# Substitutions in a minibinder against a bacterial EthD domain-containing protein

Target, an EthD domain-containing protein: MAKSLLIALTSPASANSVEDFTTWYEETHIPEIRAVIPSVTEVSRYVLASVGNAGNDLPRFLAVYEIDDADPTAAEAALGAAMGAGQLTMTAALDGTVNPPVLQFFRGI

Starting minibinder: SELQNLVLRAAFLFSMLQDSFNEESAEFLESIFREIYEKDKEVFERVMDYMIERAPEELREFLERLKEKIEEENQ

A model of the two together, with the target as the first chain:
Amino acid sequence: MAKSLLIALTSPASANSVEDFTTWYEETHIPEIRAVIPSVTEVSRYVLASVGNAGNDLPRFLAVYEIDDADPTAAEAALGAAMGAGQLTMTAALDGTVNPPVLQFFRGI
Amino acid sequence: SELQNLVLRAAFLFSMLQDSFNEESAEFLESIFREIYEKDKEVFERVMDYMIERAPEELREFLERLKEKIEEENQ
């Protein structure tokens, strides 16, 4: 059972970007996050169930990183430092402005 | 693009700072906003205003002061 979690809500830059976004996420982003946060044990991905062809809504994806540490503070600091230093590969397929990334760390109860 | 990279890094840092404000990450965000301003002033304004509107008080005050400082330095 996970001792803490990182959840990440993200959207592709457009409906046409979903394939590139998914490839980047699975083949580049997750491996880089696991390297930055070595206590990550499992990663699961989900798509928002209400995602469809409803107007201007872009798809929304959830990544759940299970962390084998009850206190996520070190993981949060490592991720912030990696972002600040430009150590993570970004993609034009990721939306940063309309539905920007939302990251939150959770402790297990 | 390099501009897109900067905007994405700012968005990630902003999300983390909304949860817990800290000076080290705020300094990273400041550095990134300075690079954004140099590359595209209109993108700088749009992203900064988006974040200011949504930020909790401590982060919002930091961003408002940062925006004013950067714009005054480059007039």

All structures and effects on binding below were computed, not measured.

## Trial 1: L8N/R9K/L13I/M16K

Relative to the starting design, L8N/R9K/L13I/M16K was computed to be negative for binding. The variant could not be placed reliably. In helix 1 of the original binder, L8 had rested on target M90 and L94, R9 had hydrogen-bonded to the backbone of target M83 and G84, L13 had met target G80 and M83, and M16 had covered target E76, L79, G80 and L103. Polar replacements probably suited this largely nonpolar surface poorly, although no substitution was isolated.

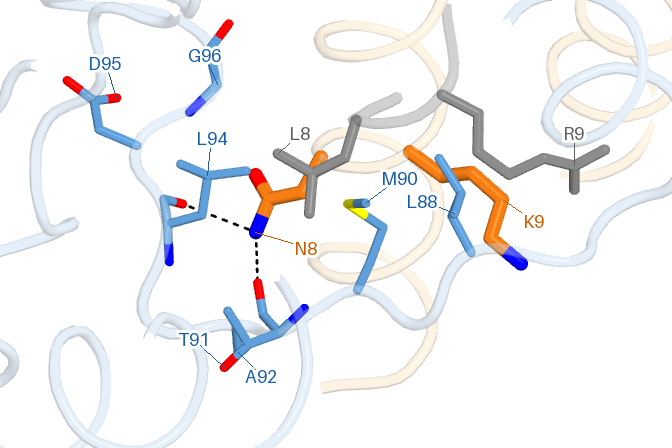
L8N and R9K near target M90, A92 and L94, with old side chains in gray, new ones in orange and target residues in blue. The close-ups each come from a single predicted structure, whose polar contacts are dashed; a bond that most other predictions lack is treated as absent in the text.

## Trial 2: L8F/S15R

The predicted interaction between the target and the L8F/S15R variant suffered greatly. No dependable binding position emerged. Binder S15 had lain against target V102 and hydrogen-bonded to the backbone of target L103, so arginine may have crowded that strand. Phenylalanine may also have been too bulky for the leucine's site.

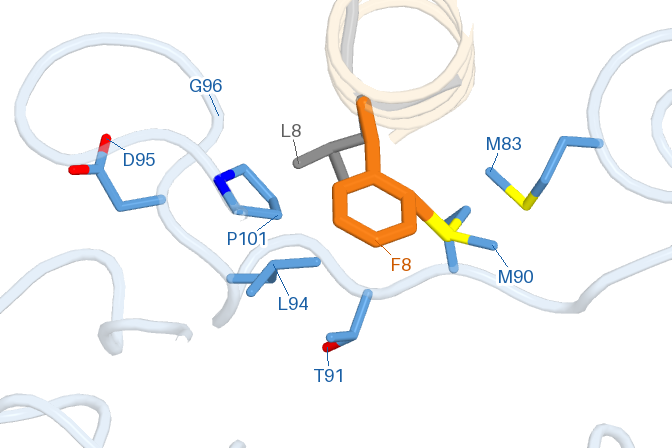
L8F with target M83, M90, L94 and P101.

## Trial 3: Q4N/R9K

Modelled binding of Q4N/R9K fell far short of the starting design. Its placement was again uncertain. Binder Q4 had only grazed target A92, whereas R9 had combined backbone hydrogen bonds with packing against target G86 and M90. Lysine keeps the charge but lacks arginine's broad hydrogen-bonding group, making R9K the likelier, though unproven, cause.

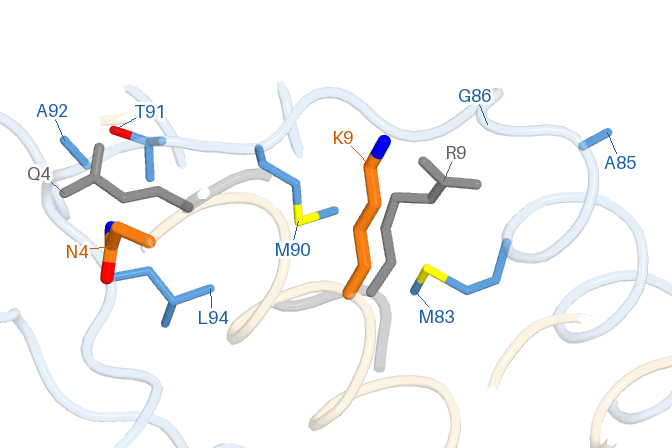
R9K and Q4N with target M83, G86, M90 and A92.

## Trial 4: Q4I/R9H/A11F/F28H

Q4I/R9H/A11F/F28H was computed to weaken binding relative to the starting design. Binder H9 bonded to the backbone of target L88 instead of M83 and G84, and binder M16 lost target G80. Binder F11 settled on target G96 and P100, H28 in helix 2 kept the phenylalanine's contacts with target G80, A81 and G84, and I4 made no lasting contact. The added packing apparently did not offset the losses.

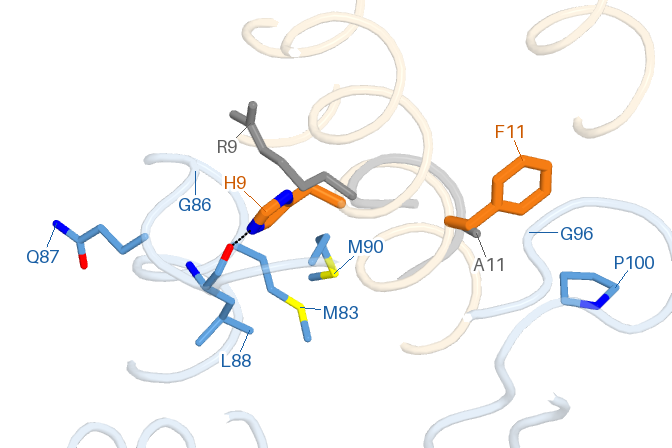
R9H and A11F with target M83, L88, M90, G96 and P100.

## Trial 5: Q4L

The predicted interaction with the target benefited from Q4L. Where glutamine had merely brushed target A92, leucine packed against it, plausibly because a nonpolar side chain better suited alanine's methyl group. This variant became the current lead.

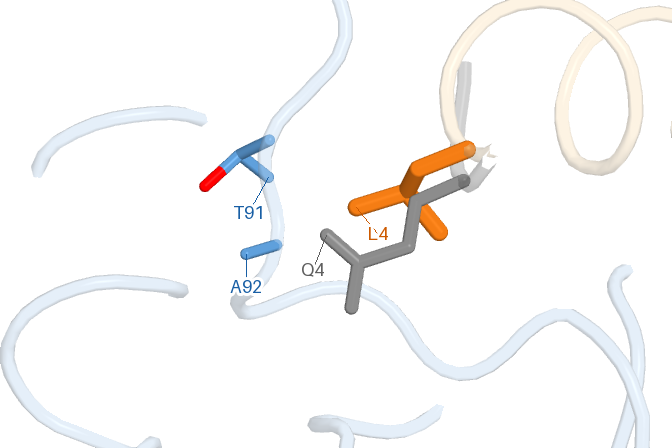
Q4L with target T91 and A92.

## Trial 6: D19E

Modelled binding of D19E roughly paralleled the current lead. The longer side chain kept the aspartate's contact with target Q104 and added a hydrogen bond to it. That bond brought no clear gain, perhaps because water competes for such groups, and D19 was retained.

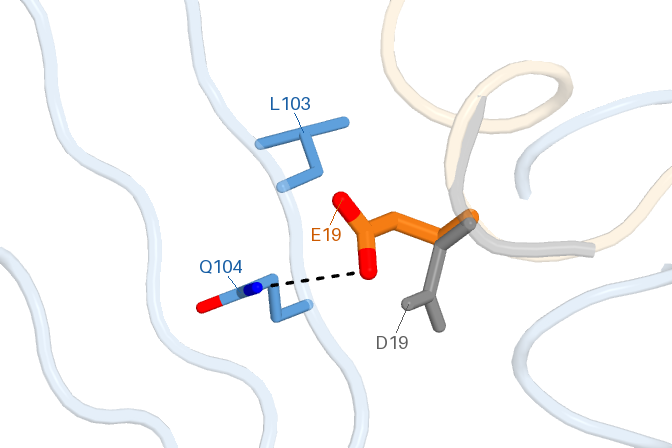
D19E with target L103 and Q104.

## Trial 7: L8V/F12M/S15K/M16L

Against the current lead, L8V/F12M/S15K/M16L was computed to be strongly negative for binding. The binder adopted a different pose. Its F12 had spanned target M83, M90, L94, P101 and L103, whereas M12 met M90, L94 and G96. Binder V8 shifted to target M83 and P101, K15 lost the serine's bonds to the backbone of target P101 and L103, and L16 only skimmed target T97. Together, the substitutions appeared to disrupt the fit of helix 1.

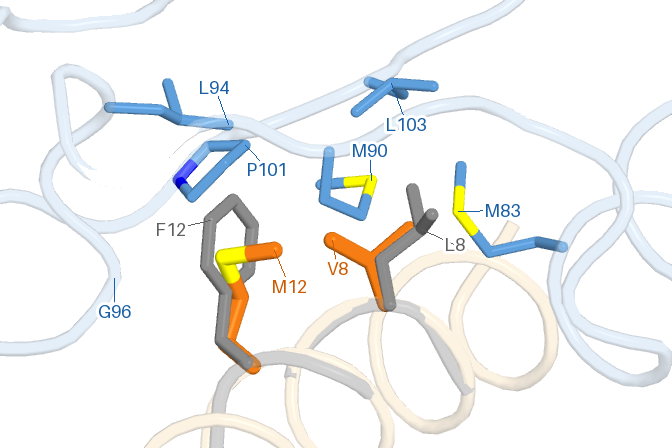
F12M and L8V with target M83, M90, L94 and P101, the old binder superposed on the new pose.

## Trial 8: A11S/S20R/F28N/E71L

The interaction with the target was predicted to improve with A11S/S20R/F28N/E71L. Binder S11 hydrogen-bonded to the backbone of target G96, which alanine's side chain cannot do. In the binder loop after helix 1, R20 formed a salt bridge with target E76, which serine had scarcely reached. Binder N28 kept only target G84 from the phenylalanine's contacts, and L71 in helix 4 stayed off the interface. Binder S15 and Y50 lost their packing on target V102 and P100, respectively. The new polar contacts may have outweighed these losses, and all four substitutions entered the current lead.

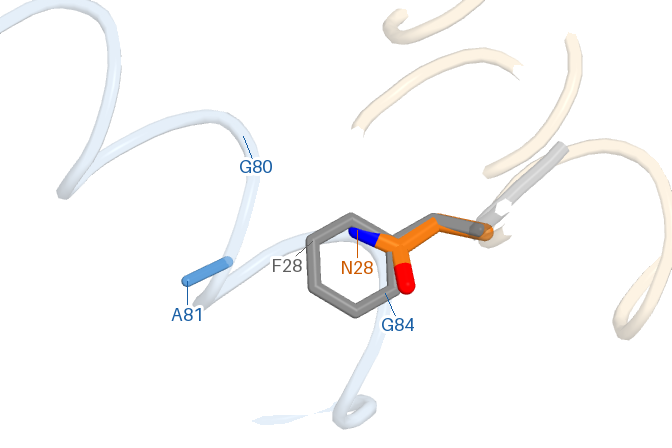
F28N with target G80, A81 and G84.

## Trial 9: R9Y

In predicted binding, R9Y underperformed the current lead. The pose changed, and tyrosine lay against target G80, M83 and G84 without arginine's backbone hydrogen bonds or its contacts with target G86 and M90. This single substitution suggested that R9 helped hold the binder in position.

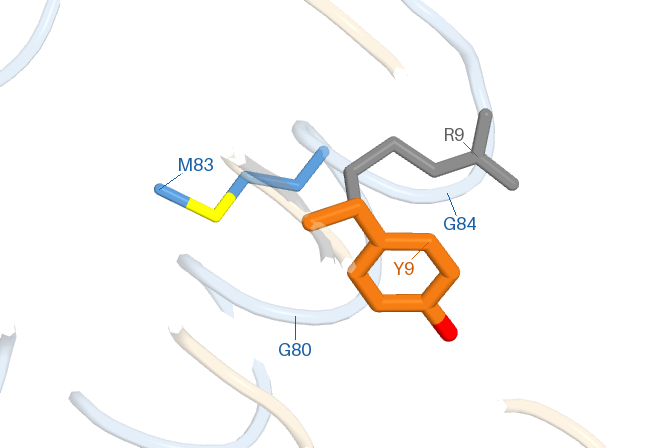
R9Y with target G80, M83 and G84, the old binder superposed on the new pose.

## Trial 10: S15K/D19E/I32K/Y50N

S15K/D19E/I32K/Y50N was computed to reduce binding relative to the current lead. The binder shifted, leaving its K15, E19 and K32 without stable target contacts. In binder helix 3, Y50 had hydrogen-bonded to the backbone of target T97, whereas N50 met target A85. Loss of the S15 bonds to the target backbone was a plausible contributor, as D19E alone had been tolerated.

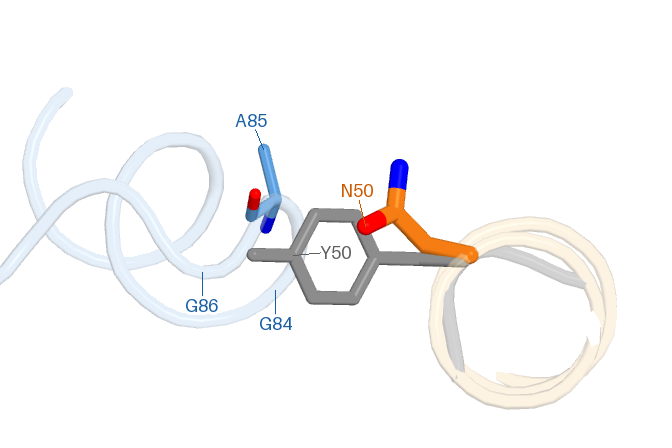
Y50N with target G84, A85 and G86, the old binder superposed on the new pose.

## Trial 11: F12V

The predicted interaction with the target was essentially unaffected by F12V. Valine kept contact with target M83, P101 and L103 but not M90 or L94, while binder R9 gained packing against target M83. An aromatic ring thus seemed dispensable here, although the current lead kept F12.

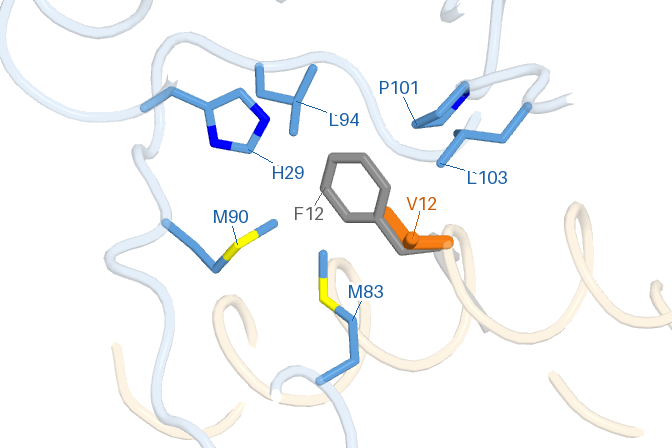
F12V with target M83, M90, L94, P101 and L103.

## Trial 12: R9I/F12N/S15N/D19G

Modelled binding of R9I/F12N/S15N/D19G lagged far behind the current lead. No reliable arrangement was found. The substitutions removed the hydrogen-bonding side chain of binder R9, replaced the closely fitted S15, made the hydrophobic position 12 polar and put flexible glycine in helix 1. Any of these could have contributed.

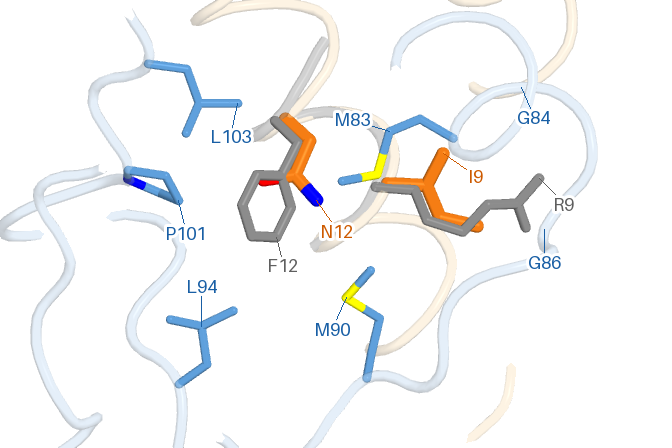
F12N and R9I with target M83, G84, M90 and L103, the variant superposed on the earlier design's pose.

## Trial 13: R20K

Compared with the current lead, R20K was computed to be negative for binding. Lysine did not maintain the salt bridge with target E76, and binder D19 lost contact with target Q104. Positive charge alone was apparently insufficient, and arginine's reach and shape probably mattered.

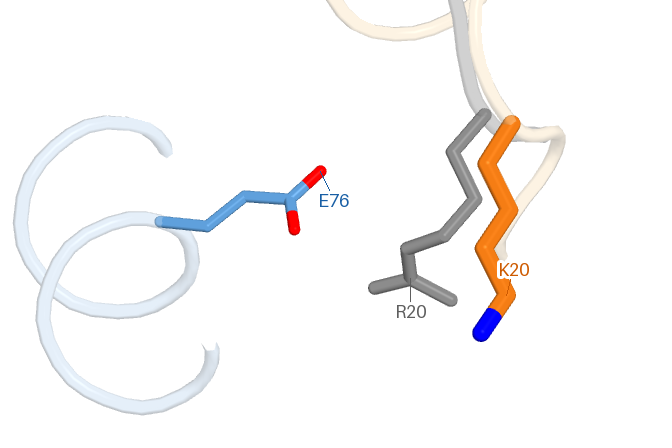
R20K with target E76.

## Trial 14: N5A/Y50D

The predicted interaction with the target benefited from N5A/Y50D. Binder A5 packed against target M90, which asparagine had only brushed in the current lead. Binder D50 gave up the tyrosine's packing and hydrogen bond with target T97. Alanine's nonpolar, helix-favoring character may explain the gain, but the contacts offered no reason for D50 to help. Both substitutions were carried forward.

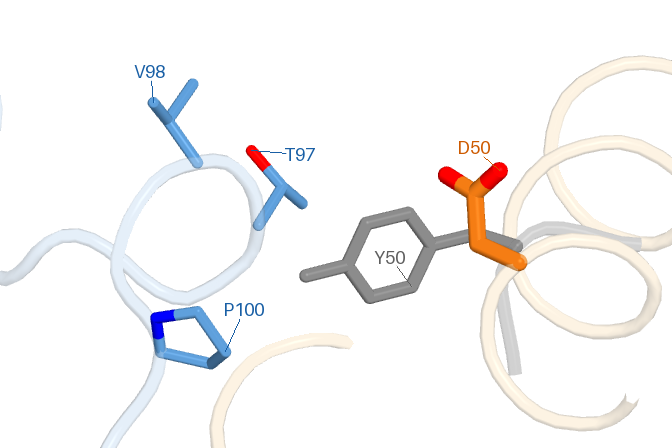
Y50D with target T97, V98 and P100.

## Trial 15: L4R/S11A/S25L/E27G

In modelled binding, L4R/S11A/S25L/E27G was about level with the current lead. Binder R4 still lay against target A92 and added hydrogen bonds to the backbone of target A92 and L94, while A11 lost the bond to target G96. In binder helix 2, L25 packed against target E76 and G80, and G27 remained off the interface. Binder D19 no longer sat near the like-charged target E76. Gains and losses may have cancelled, and none of the substitutions was kept.

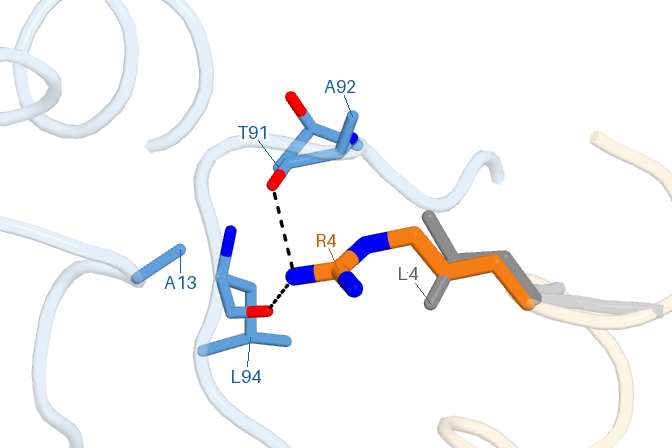
L4R with target T91, A92 and L94.

## Trial 16: L4M/R9E/S11D/F12M

Against the current lead, L4M/R9E/S11D/F12M was computed to be strongly unfavorable for binding. Binder E9 and D11, whose side chains cannot ordinarily donate hydrogen bonds, lost the bonds to the backbone of target M83, G84 and G96. Binder M12 lost target L94, S15 lost its bond to target P101, and M16 left target G80. New packing by binder M4, N28 and I32 against target T91, G80 and G84, respectively, apparently did not compensate.

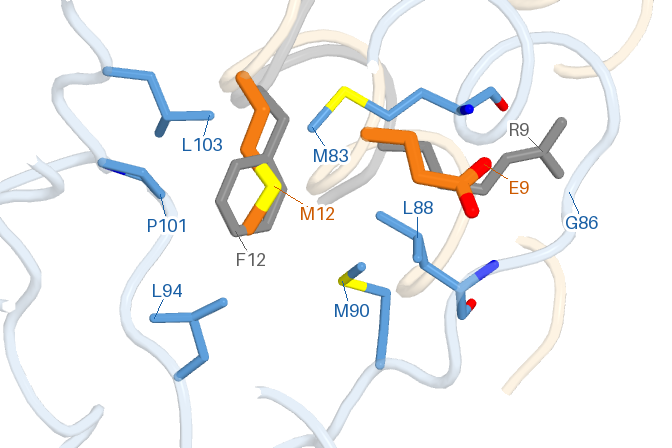
F12M and R9E with target M83, M90, L94, P101 and L103.

## Final design

The best design was the trial 14 variant, carrying Q4L/N5A/A11S/S20R/F28N/Y50D/E71L. It was predicted to bind far better than the starting design, with a confidently modelled interface.

Final sequence: SELLALVLRASFLFSMLQDRFNEESAENLESIFREIYEKDKEVFERVMDDMIERAPEELREFLERLKEKILEENQ

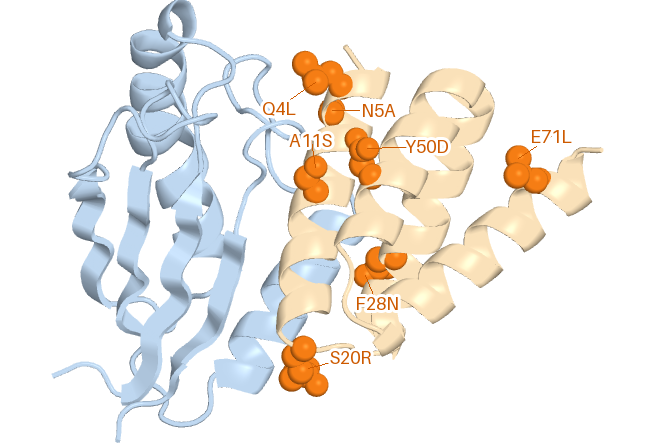
The final complex, with the target in pale blue, the binder in pale orange and the side chains that differ from the start as orange spheres.

## What the target wants from a binder

The predictions favored a helix with a nonpolar face, with binder L8, F12, L13 and M16 covering target L79, G80, M83, M90, L94, P101 and L103. Valine was tolerated at position 12, while the other three were changed only in combinations. Binder L4 and A5 extended this face to target A92 and M90, although arginine at position 4 was tolerated alongside other substitutions.

Around this face, the predictions favored hydrogen-bond donors directed at the target backbone: binder R9 to M83 and G84, S15 to P101 and L103, and, less certainly, S11 to G96. They also preferred arginine to lysine at binder position 20, opposite target E76. Aspartate or glutamate served at binder position 19, and aromatic side chains were not required at 28 or 50.

The predictions argued against replacing binder R9 or R20. On the evidence of combined substitutions only, they also disfavored enlarging S15, placing acidic residues at positions 9 and 11, and introducing polar side chains into the nonpolar face.